Designing a nanobody against an anti-sigma factor antagonist

The surface we are going to look at belongs to an anti-sigma factor antagonist from Planctomycetia. Our starting binder, a nanobody, covered the beginning of a helix, where a serine and an arginine follow a loop aspartate, along with the hydrophobic and charged side chains around it.

The target sequence: MQVNVEQFGDVAVARVEADYLDASNEEDLRRELAPTLASFRKIVLDLGRIQFMDSRGCGVILSCLKQLAGAGGDLKLCRPTPPVRSVFTMIRLHKICEILDTAEEAVRAFQTGT

The starting nanobody: QVQLVESGGGLVQSGDSLRLSCTASGRISDFNGVGWYRQAPGKRRELVADIDIGLPPRYADSVKGRFTISRDNTKDTVYLQMNSLKPEDTAVYYCNAYNLFLDEDYWGKGTQVTVSS

Structure prediction before any mutation:
């Protein structure tokens, strides 16, 4: 699994280059995100390629959010596909994490404090 | 701590059926994902089937149409019905349960399934 990170000021946009996120690769994602979590307090996770996600995939997202919140930062998500959005609705992720349609919106949300 | 105990394994002939059971010491309904994995000697553990977060059951391609996963929350048990067994299904079968909000995995000790030709 590859994660492509682009920097926009103090915001990192991490694009997950995988078609699914589940028990088979969630540890790989944790490993790939670790340097970004160590270096940035404002992270956008771009999920636009993911067509399937289960509770293990959601666990990575919640772990990242918990780590960033503990460091005074935040996690925003962008570009969830319809099946991934359905999973996020089932766990009510939108109550604790901002989910946006594009990476640009997510970066702007960090810059405006919204 | 939650413990998972598998049962129902054994030695069978090709074409036979087995039903595996996995009973949790706590409430199985507290877990967002439950499933079965298997590991043959010298191979990596692979997903066989799971039920996760309200999603339809998911199956490995090698078992689709032959295996059925189900859960009974009143008995805190997950089942794997294995029909039309083949020698290549020979493995140790492990029950798994995942708590999303605690980010915790629980694994059983496994039950051996051996399918002779």
């Amino acid at each position: 699994m590859q994660v492509n990170v682009e920097q926009f000021g103090d915001v990192a946009v991490a694009r997950v280059e995988a078609d699914y996120l589940d028990a088979s690769n969630e540890e790989d994602l944790r490993r790939e995100l670790a340097p970004t979590l160590a270096s940035f307090r404002k992270i956008v996770l771009d999920l636009g390629r993911i067509q399937f996600m289960d509770s293990r995939g959601c666990g990575v997202i919640l772990s990242c959010l918990k780590q960033l919140a503990g460091a005074g930062g935040d996690l925003k998500l962008c570009r969830p596909t319809p099946p991934v959005r359905s999973v996020f609705t089932m766990i009510r992720l939108h109550k604790i994490c901002e989910i946006l349609d594009t990476a640009e919106e997510a970066v702007r949300a960090f810059q405006t404090g919204t | 701590q939650v413990q998972l105990v598998e049962s129902g394994g054994g030695l069978v002939q090709s074409g036979d059926s087995l039903r595996l059971s996995c009973t949790a010491s706590g409430r199985i309904s507290d877990f967002n994902g439950v499933g079965w994995y298997r590991q043959a000697p010298g191979k990596r553990r692979e997903l066989v089937a799971d039920i996760d977060i309200g999603l339809p059951p998911r199956y490995a391609d090698s078992v689709k149409g032959r295996f059925t996963i189900s859960r009974d929350n009143t008995k805190d048990t997950v089942y794997l019905q294995m029909n039309s067994l083949k020698p290549e299904d020979t493995a140790v079968y492990y029950c798994n349960a995942y708590n999303l909000f605690l980010d915790e995995d629980y694994w059983g000790k496994g039950t051996q399934v051996t399918v002779s030709s």

All structures and outcomes here were computed, not measured, and real binding may differ. Numbering runs sequentially along each chain and follows no antibody scheme.

At the outset, the nanobody's CDR2 lay against target Phe52, Asp54 and Ser55. Its CDR3 gathered around target Ser55 and Arg56 and reached out to Arg30 and Leu62. Each mutant was made from the best design so far, which I will call the current lead, and compared with it.

Mutant 1. G54L put a leucine in CDR2, where a glycine had just grazed target Met90. The substitution rendered the binder less potent in its predicted binding, and was dropped. The mutant could not be placed reliably on the target, so there were no new contacts to explain the loss.

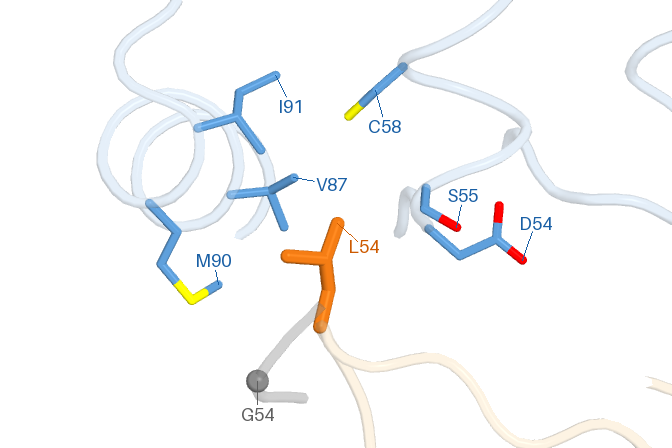
G54L, with the old residue in gray, the new one in orange, and target residues including Ser55, Met90 and Ile91 in blue. These views use one predicted model apiece and draw its polar contacts as dashes; only those that persist from model to model count as bonds in the text.

Mutant 2. D52S replaced a CDR2 aspartate that rested against target Asp54 and Ser55, hydrogen bonding to the serine's backbone and side chain. The predicted change in binding was a large decrease, and Asp52 stayed. No dependable complex emerged. I would infer that those hydrogen bonds were worth more than any relief from the like charge of target Asp54.

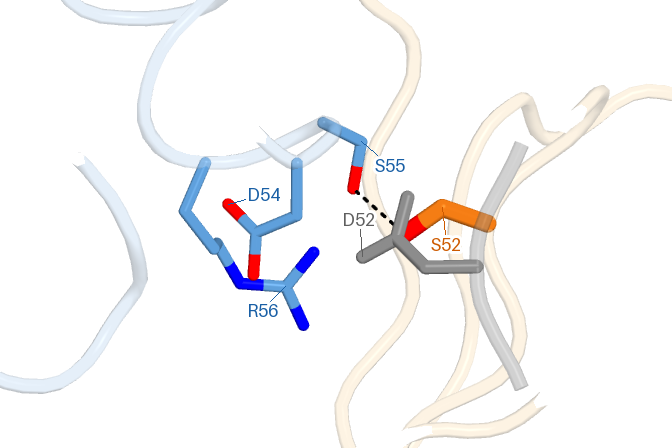
D52S beside target Asp54, Ser55 and Arg56.

Mutant 3. Y98T exchanged a CDR3 tyrosine, which lay against target Ser55 and Arg56, for threonine. Versus the current lead, this variant was predicted to be much the weaker binder, and was set aside. Its position on the target was uncertain. A short, branched side chain probably could not cover the surface that the broad ring had.

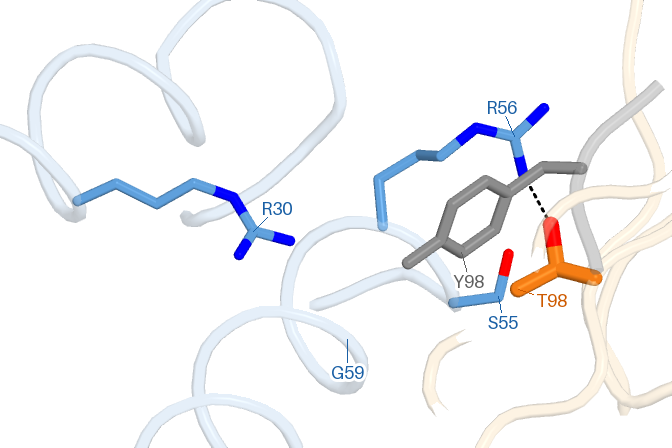
Y98T with target Arg30, Ser55, Arg56 and Gly59.

Mutant 4. N96E+Y98D+D105Q changed the CDR3 residues around target Arg56, which had met Asn96 through a hydrogen bond, Tyr98 through packing and Asp105 through a salt bridge. With these substitutions, the modelled binder appeared to bind far less tightly, and none was kept. There was no trustworthy structure to inspect. Losing the tyrosine was a plausible cause, but this mutant could not separate the three changes.

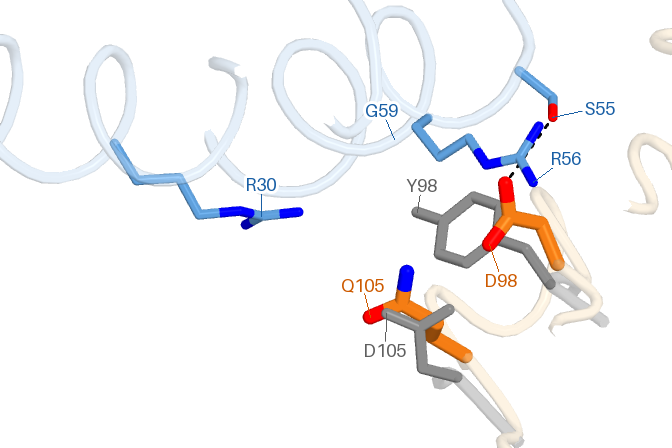
Y98D and D105Q near target Arg30, Ser55 and Arg56.

Mutant 5. N96D put a negative charge on the CDR3 residue that hydrogen bonded to target Arg56. Following this substitution, the binder was expected to bind about as strongly as before, so the current lead stood. Asp96 formed a salt bridge with the same arginine. Perhaps the added attraction was offset by the cost of stripping water from a charged group.

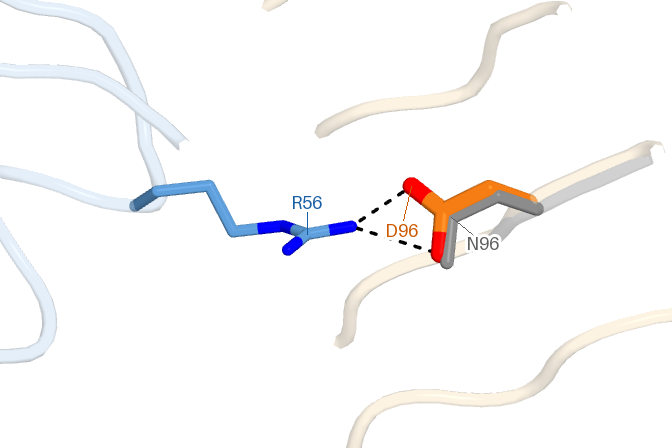
N96D and target Arg56.

Mutant 6. G33S+R58Y+D105W altered all three CDRs. Gly33 had brushed target Ser55; Arg58 had formed salt bridges with target Asp22 and Asp54 and leaned on Phe52; Asp105 had paired with target Arg56. The combination rendered the binder less potent in the prediction, and was discarded. No clear binding mode was found. Giving up the charge pairs may have hurt, though no single substitution could be blamed.

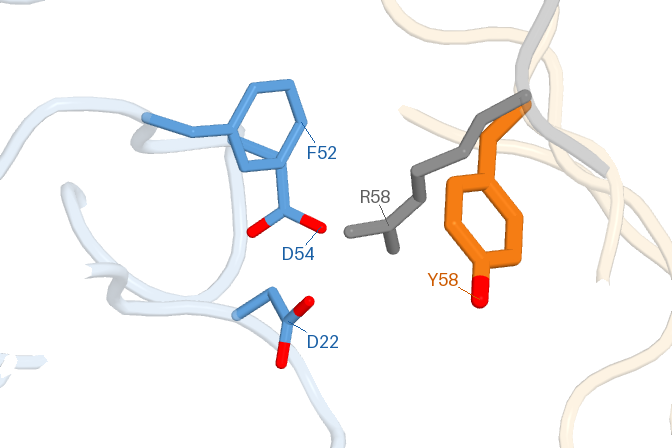
R58Y, overlaid on the earlier design's pose, with target Asp22, Phe52 and Asp54.

Mutant 7. N32Y+Y98W+F101T enlarged CDR1 Asn32, which had skimmed target Ser55, and Tyr98, which had covered target Ser55 and Arg56. It also removed the CDR3 phenylalanine resting on target Leu62. The computed change in binding was a decrease, and the starting design remained the current lead. The geometry was too uncertain to tell crowding by the larger rings from a loss of hydrophobic contact.

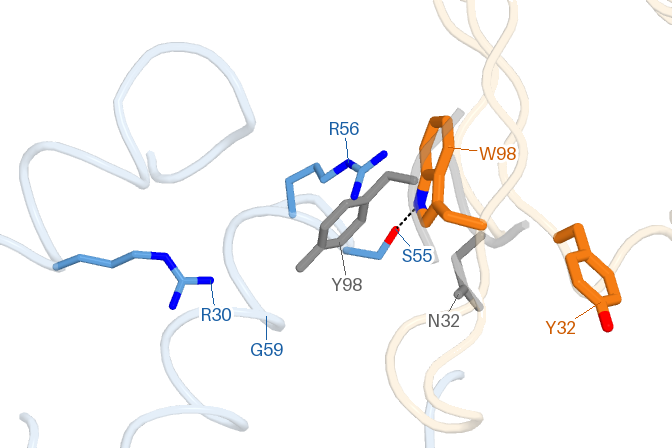
Y98W and N32Y with target Arg30, Ser55, Arg56 and Gly59.

Mutant 8. L102E replaced a CDR3 leucine that had no lasting contact with the target. Versus the current lead, this variant was predicted to be the stronger binder, and it took over. Glu102 made no lasting contact either, and binder Arg58 lost its salt bridge to target Asp22, so the contacts did not explain the gain. A charged side chain may simply have suited a position left facing water.

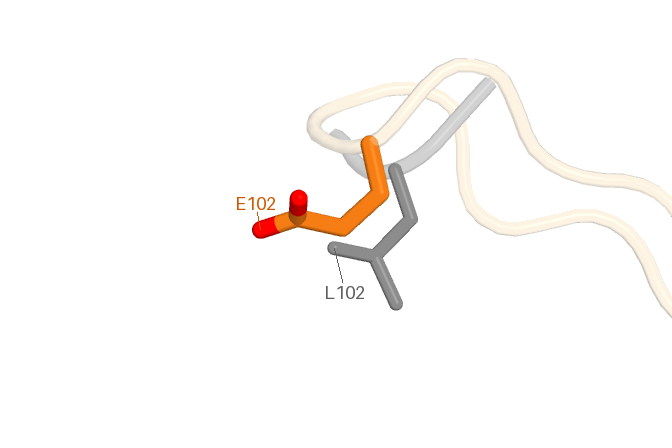
L102E, with no target residue near enough to draw.

Mutant 9. Y98F+D103P+D105A took the hydroxyl off the tyrosine lying on target Ser55 and Arg56, and removed the CDR3 aspartates paired with target Arg30 and Arg56. With these substitutions, the binder appeared in the prediction to bind far less tightly, and they were dropped. It found no convincing position on the target. The lost salt bridges, the missing hydroxyl or proline's constraint on the loop could each have contributed.

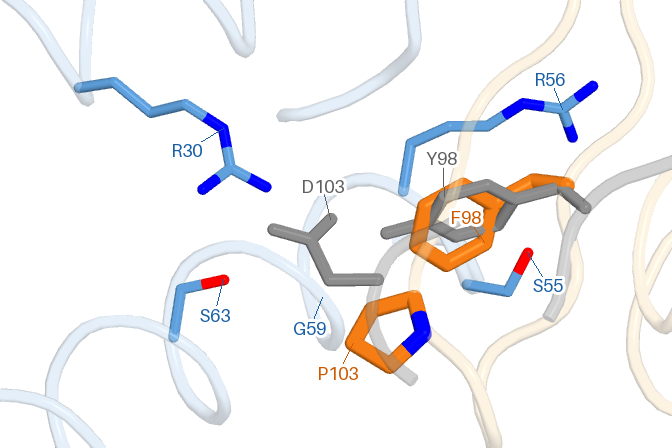
Y98F and D103P with target Arg30, Ser55, Arg56 and Ser63.

Mutant 10. Y98D, now on its own, put an aspartate where the ring had met target Ser55 and Arg56. Following this substitution, the binder was predicted to bind much more weakly, so Tyr98 stayed. The complex could not be modelled with confidence. A negative charge near an arginine was apparently no replacement for the tyrosine's packing.

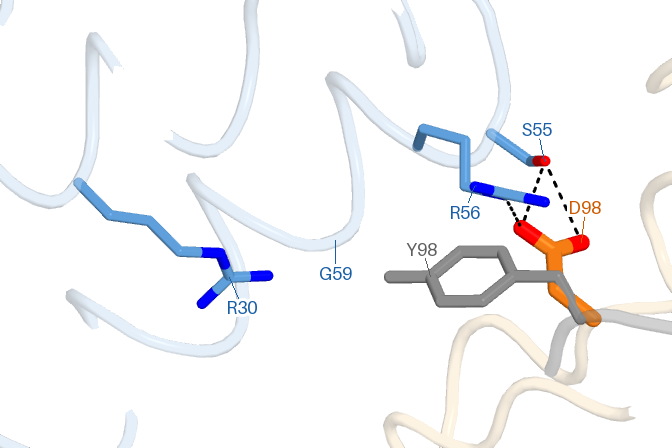
Y98D near target Arg30, Ser55, Arg56 and Gly59.

Mutant 11. L100W enlarged a CDR3 leucine that sat against target Ser55, Cys58 and Ile91. It rendered the binder less potent in computed binding, and was not kept. The tryptophan held those contacts and added target Gly59, Leu62 and Leu93, while binder Arg58 regained its salt bridge to target Asp22. Notice that touching more did not help. The bulky ring may have fitted with some strain, although the contacts did not show that.

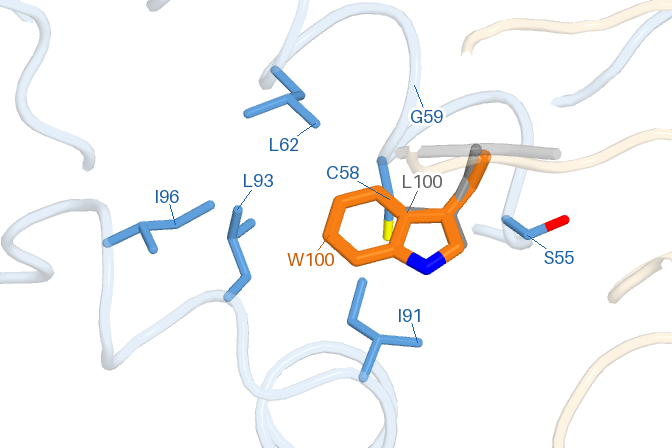
L100W among target residues including Cys58, Leu62, Ile91 and Leu93.

Mutant 12. G33A added a methyl group to the CDR1 glycine that lightly touched target Ser55. The predicted change in binding was a large increase, and this became the current lead, carrying L102E with it. Ala33 still only brushed that serine, so new contacts could not account for the result. Alanine restricts the backbone more than glycine does, and it may have steadied the loop.

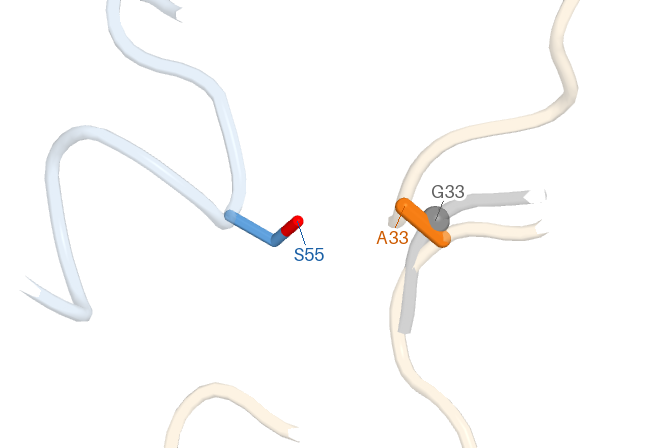
G33A next to target Ser55.

Mutant 13. G54L returned in this new background, where the CDR2 glycine still grazed target Met90. Versus the current lead, the variant was expected to be the weaker binder, and was left behind. Leu54 pressed against target Asp54, Ser55 and Met90, while binder Ile53 lost its contact with that methionine. In this arrangement, the leucine may have displaced its neighbour from a useful position.

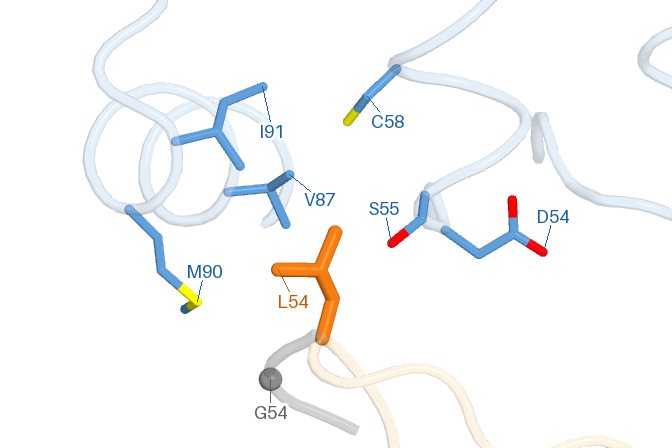
G54L with target residues including Asp54, Ser55, Met90 and Ile91.

Mutant 14. Y98N offered target Ser55 and Arg56 a small, neutral amide in place of the tyrosine ring they had touched. With Y98N, the modelled binder appeared to bind far less tightly, and the current lead stood. No reliable complex was obtained. Threonine, aspartate and asparagine had now fared alike, suggesting that the tyrosine's size and shape mattered, whatever the charge of its replacement.

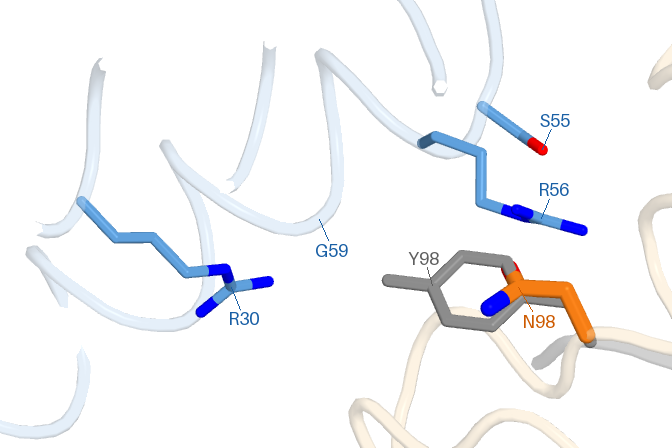
Y98N beside target Arg30, Ser55, Arg56 and Gly59.

Mutant 15. G54L+P57I+D105S changed the glycine near target Met90, a CDR2 proline with no persistent target contact, and the aspartate paired with target Arg56. Following these substitutions, the binder was predicted to bind more strongly, and all three entered the current lead. The nanobody shifted on the target. Leu54 settled against target Ser55 and Ile91, Ile57 made no lasting contact, and Ser105 just reached target Glu26. Framework Tyr37 now lay against target Ala23 and Ser24 and hydrogen bonded to the alanine's backbone. In exchange, the Asp105 salt bridge was gone, binder Asp52 and Arg58 stopped packing against target Asp54, and binder Ile53 left target Met90. Since G54L alone had lost twice, the gain probably depended on one or both companions, perhaps through that shift.

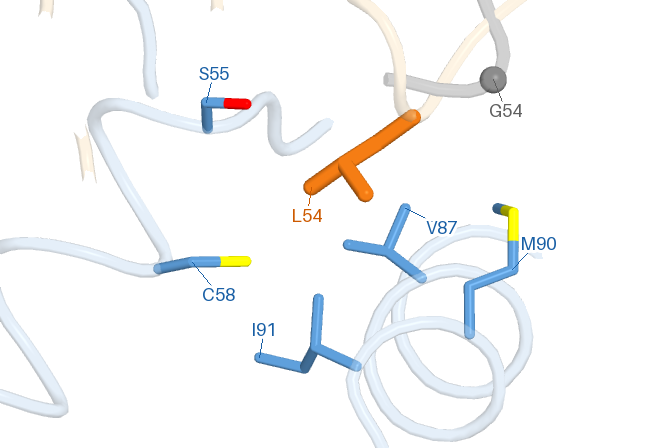
G54L with target Ser55, Cys58, Val87, Met90 and Ile91.

Mutant 16. E104K reversed the charge of a CDR3 residue that had no regular partner on the target. It rendered the binder neither clearly more nor less potent in the prediction, and was not adopted. The lysine found no partner either, which probably explains why the charge mattered so little.

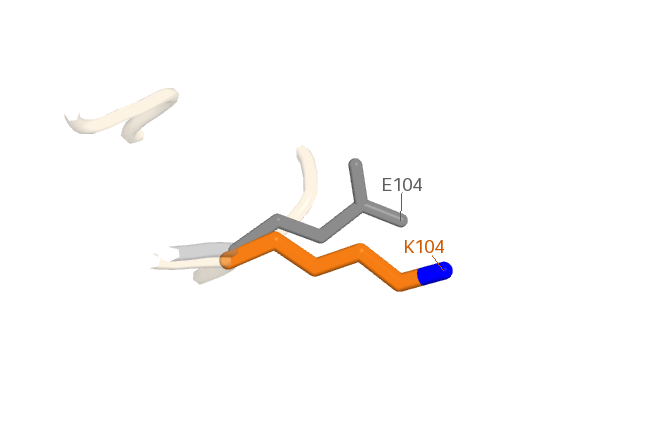
E104K, with no target residue within drawing distance.

Mutant 17. A33M+V34G+D103G changed two CDR1 residues that now skimmed target Arg56, along with the CDR3 aspartate paired with target Arg30. The computed change in binding was a large decrease, and the current lead was retained. Met33 had no stable contact, Gly34 still skimmed target Arg56, and the Gly103 backbone hydrogen bonded to target Arg30 and Ser63. Binder Leu100 gained contact with target Ser55, and Glu102 a salt bridge to target Lys66, while binder Asn96 came off target Ala23. Losing the Asp103 charge pair, crowding position 33 or loosening the loops with glycines might have outweighed those gains.

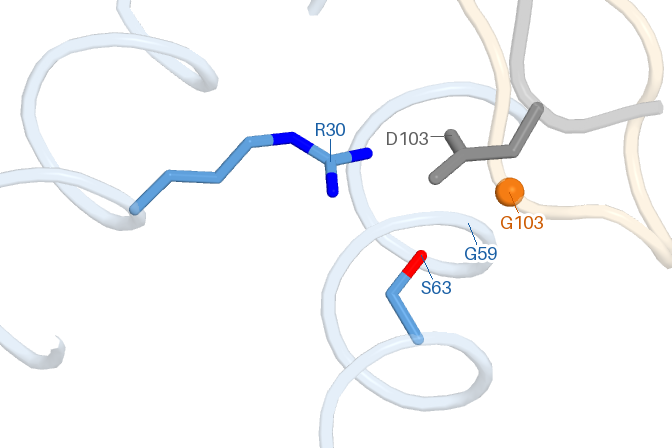
D103G with target Arg30, Gly59 and Ser63.

Mutant 18. S105G removed a CDR3 side chain that had only glanced off target Glu26. Versus the current lead, this variant was predicted to be about an equally good binder, so Ser105 stayed. The glycine had no consistent contact, while binder Tyr37 picked up target Asp22. The serine side chain had presumably contributed little directly.

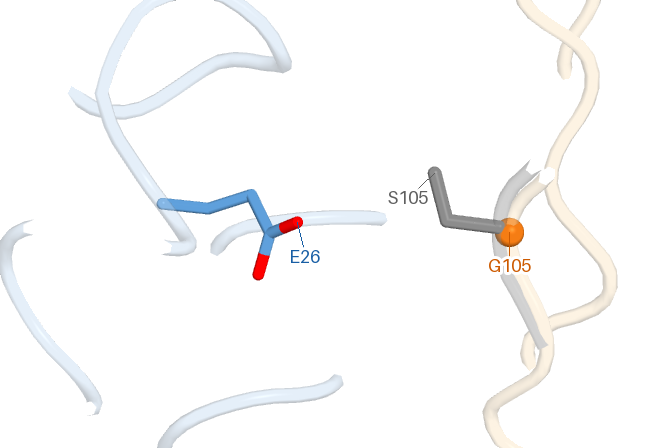
S105G and target Glu26.

Mutant 19. V34Q placed a longer, polar side chain in CDR1, where valine had made marginal contact with target Arg56. With V34Q, the modelled binder appeared to bind about as tightly, and the current lead was unchanged. Gln34 touched the arginine just as lightly. Binder Tyr37 lost its hydrogen bond to target Ala23, suggesting that this bond alone was not decisive.

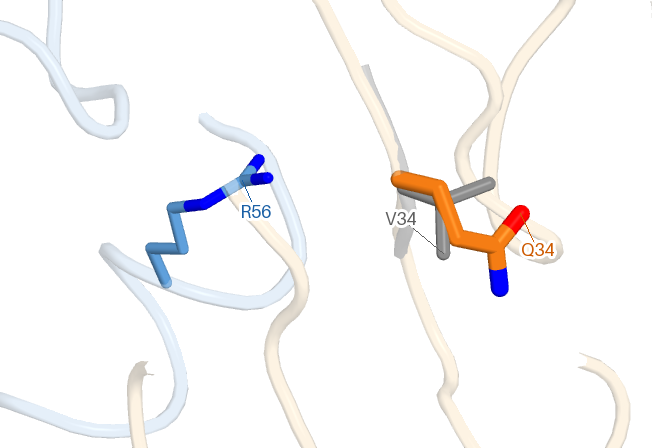
V34Q beside target Arg56.

The best design overall was therefore mutant 15, which carried G33A+G54L+P57I+L102E+D105S. It was predicted to bind far better than the starting nanobody, and its interface was modelled with confidence.

Its sequence: QVQLVESGGGLVQSGDSLRLSCTASGRISDFNAVGWYRQAPGKRRELVADIDILLPIRYADSVKGRFTISRDNTKDTVYLQMNSLKPEDTAVYYCNAYNLFEDESYWGKGTQVTVSS

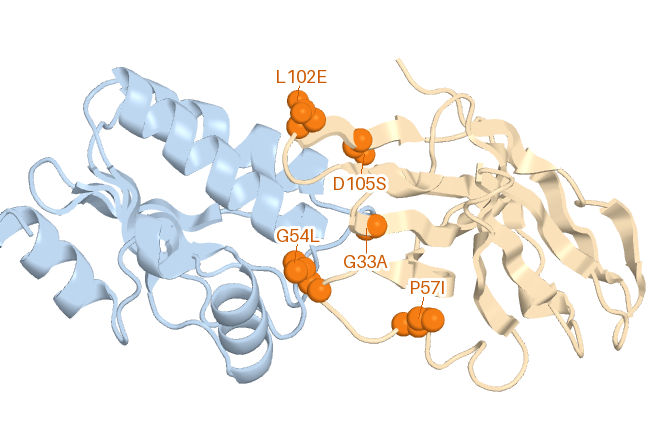
The whole final complex, with the target in pale blue, the binder in pale orange, and side chains that differ from the start as orange spheres.

So what did this target want from a binder? The predictions favored a close fit around target Ser55 and Arg56. That meant an aspartate at binder position 52 to hydrogen bond with the serine, despite the negative charge nearby, and a tyrosine at 98 to lie across both residues. In the best design, target Arg56 also paired with binder Asp50 and hydrogen bonded to binder Asn96, where aspartate had earlier served about as well.

Around that center, the favored design paired binder Arg58 with target Asp22, and binder Asp103 with target Arg30, although neither position was tested alone. Its Leu100 met target Cys58, its Leu55 met target Asp54, and its framework aromatics Tyr37 and Trp107 covered target Ala23. The predictions also preferred alanine at binder position 33 and glutamate at 102, with little or no direct contact. Leucine at 54, reaching target Ile91, was favored only in the company of Ile57 and Ser105.

As for what to avoid, the predictions went against serine at binder position 52, small polar residues at 98, tryptophan at 100, and the combinations that removed Arg58 or Asp103. They gave no reason to favor a substitution merely because it added contacts or a salt bridge.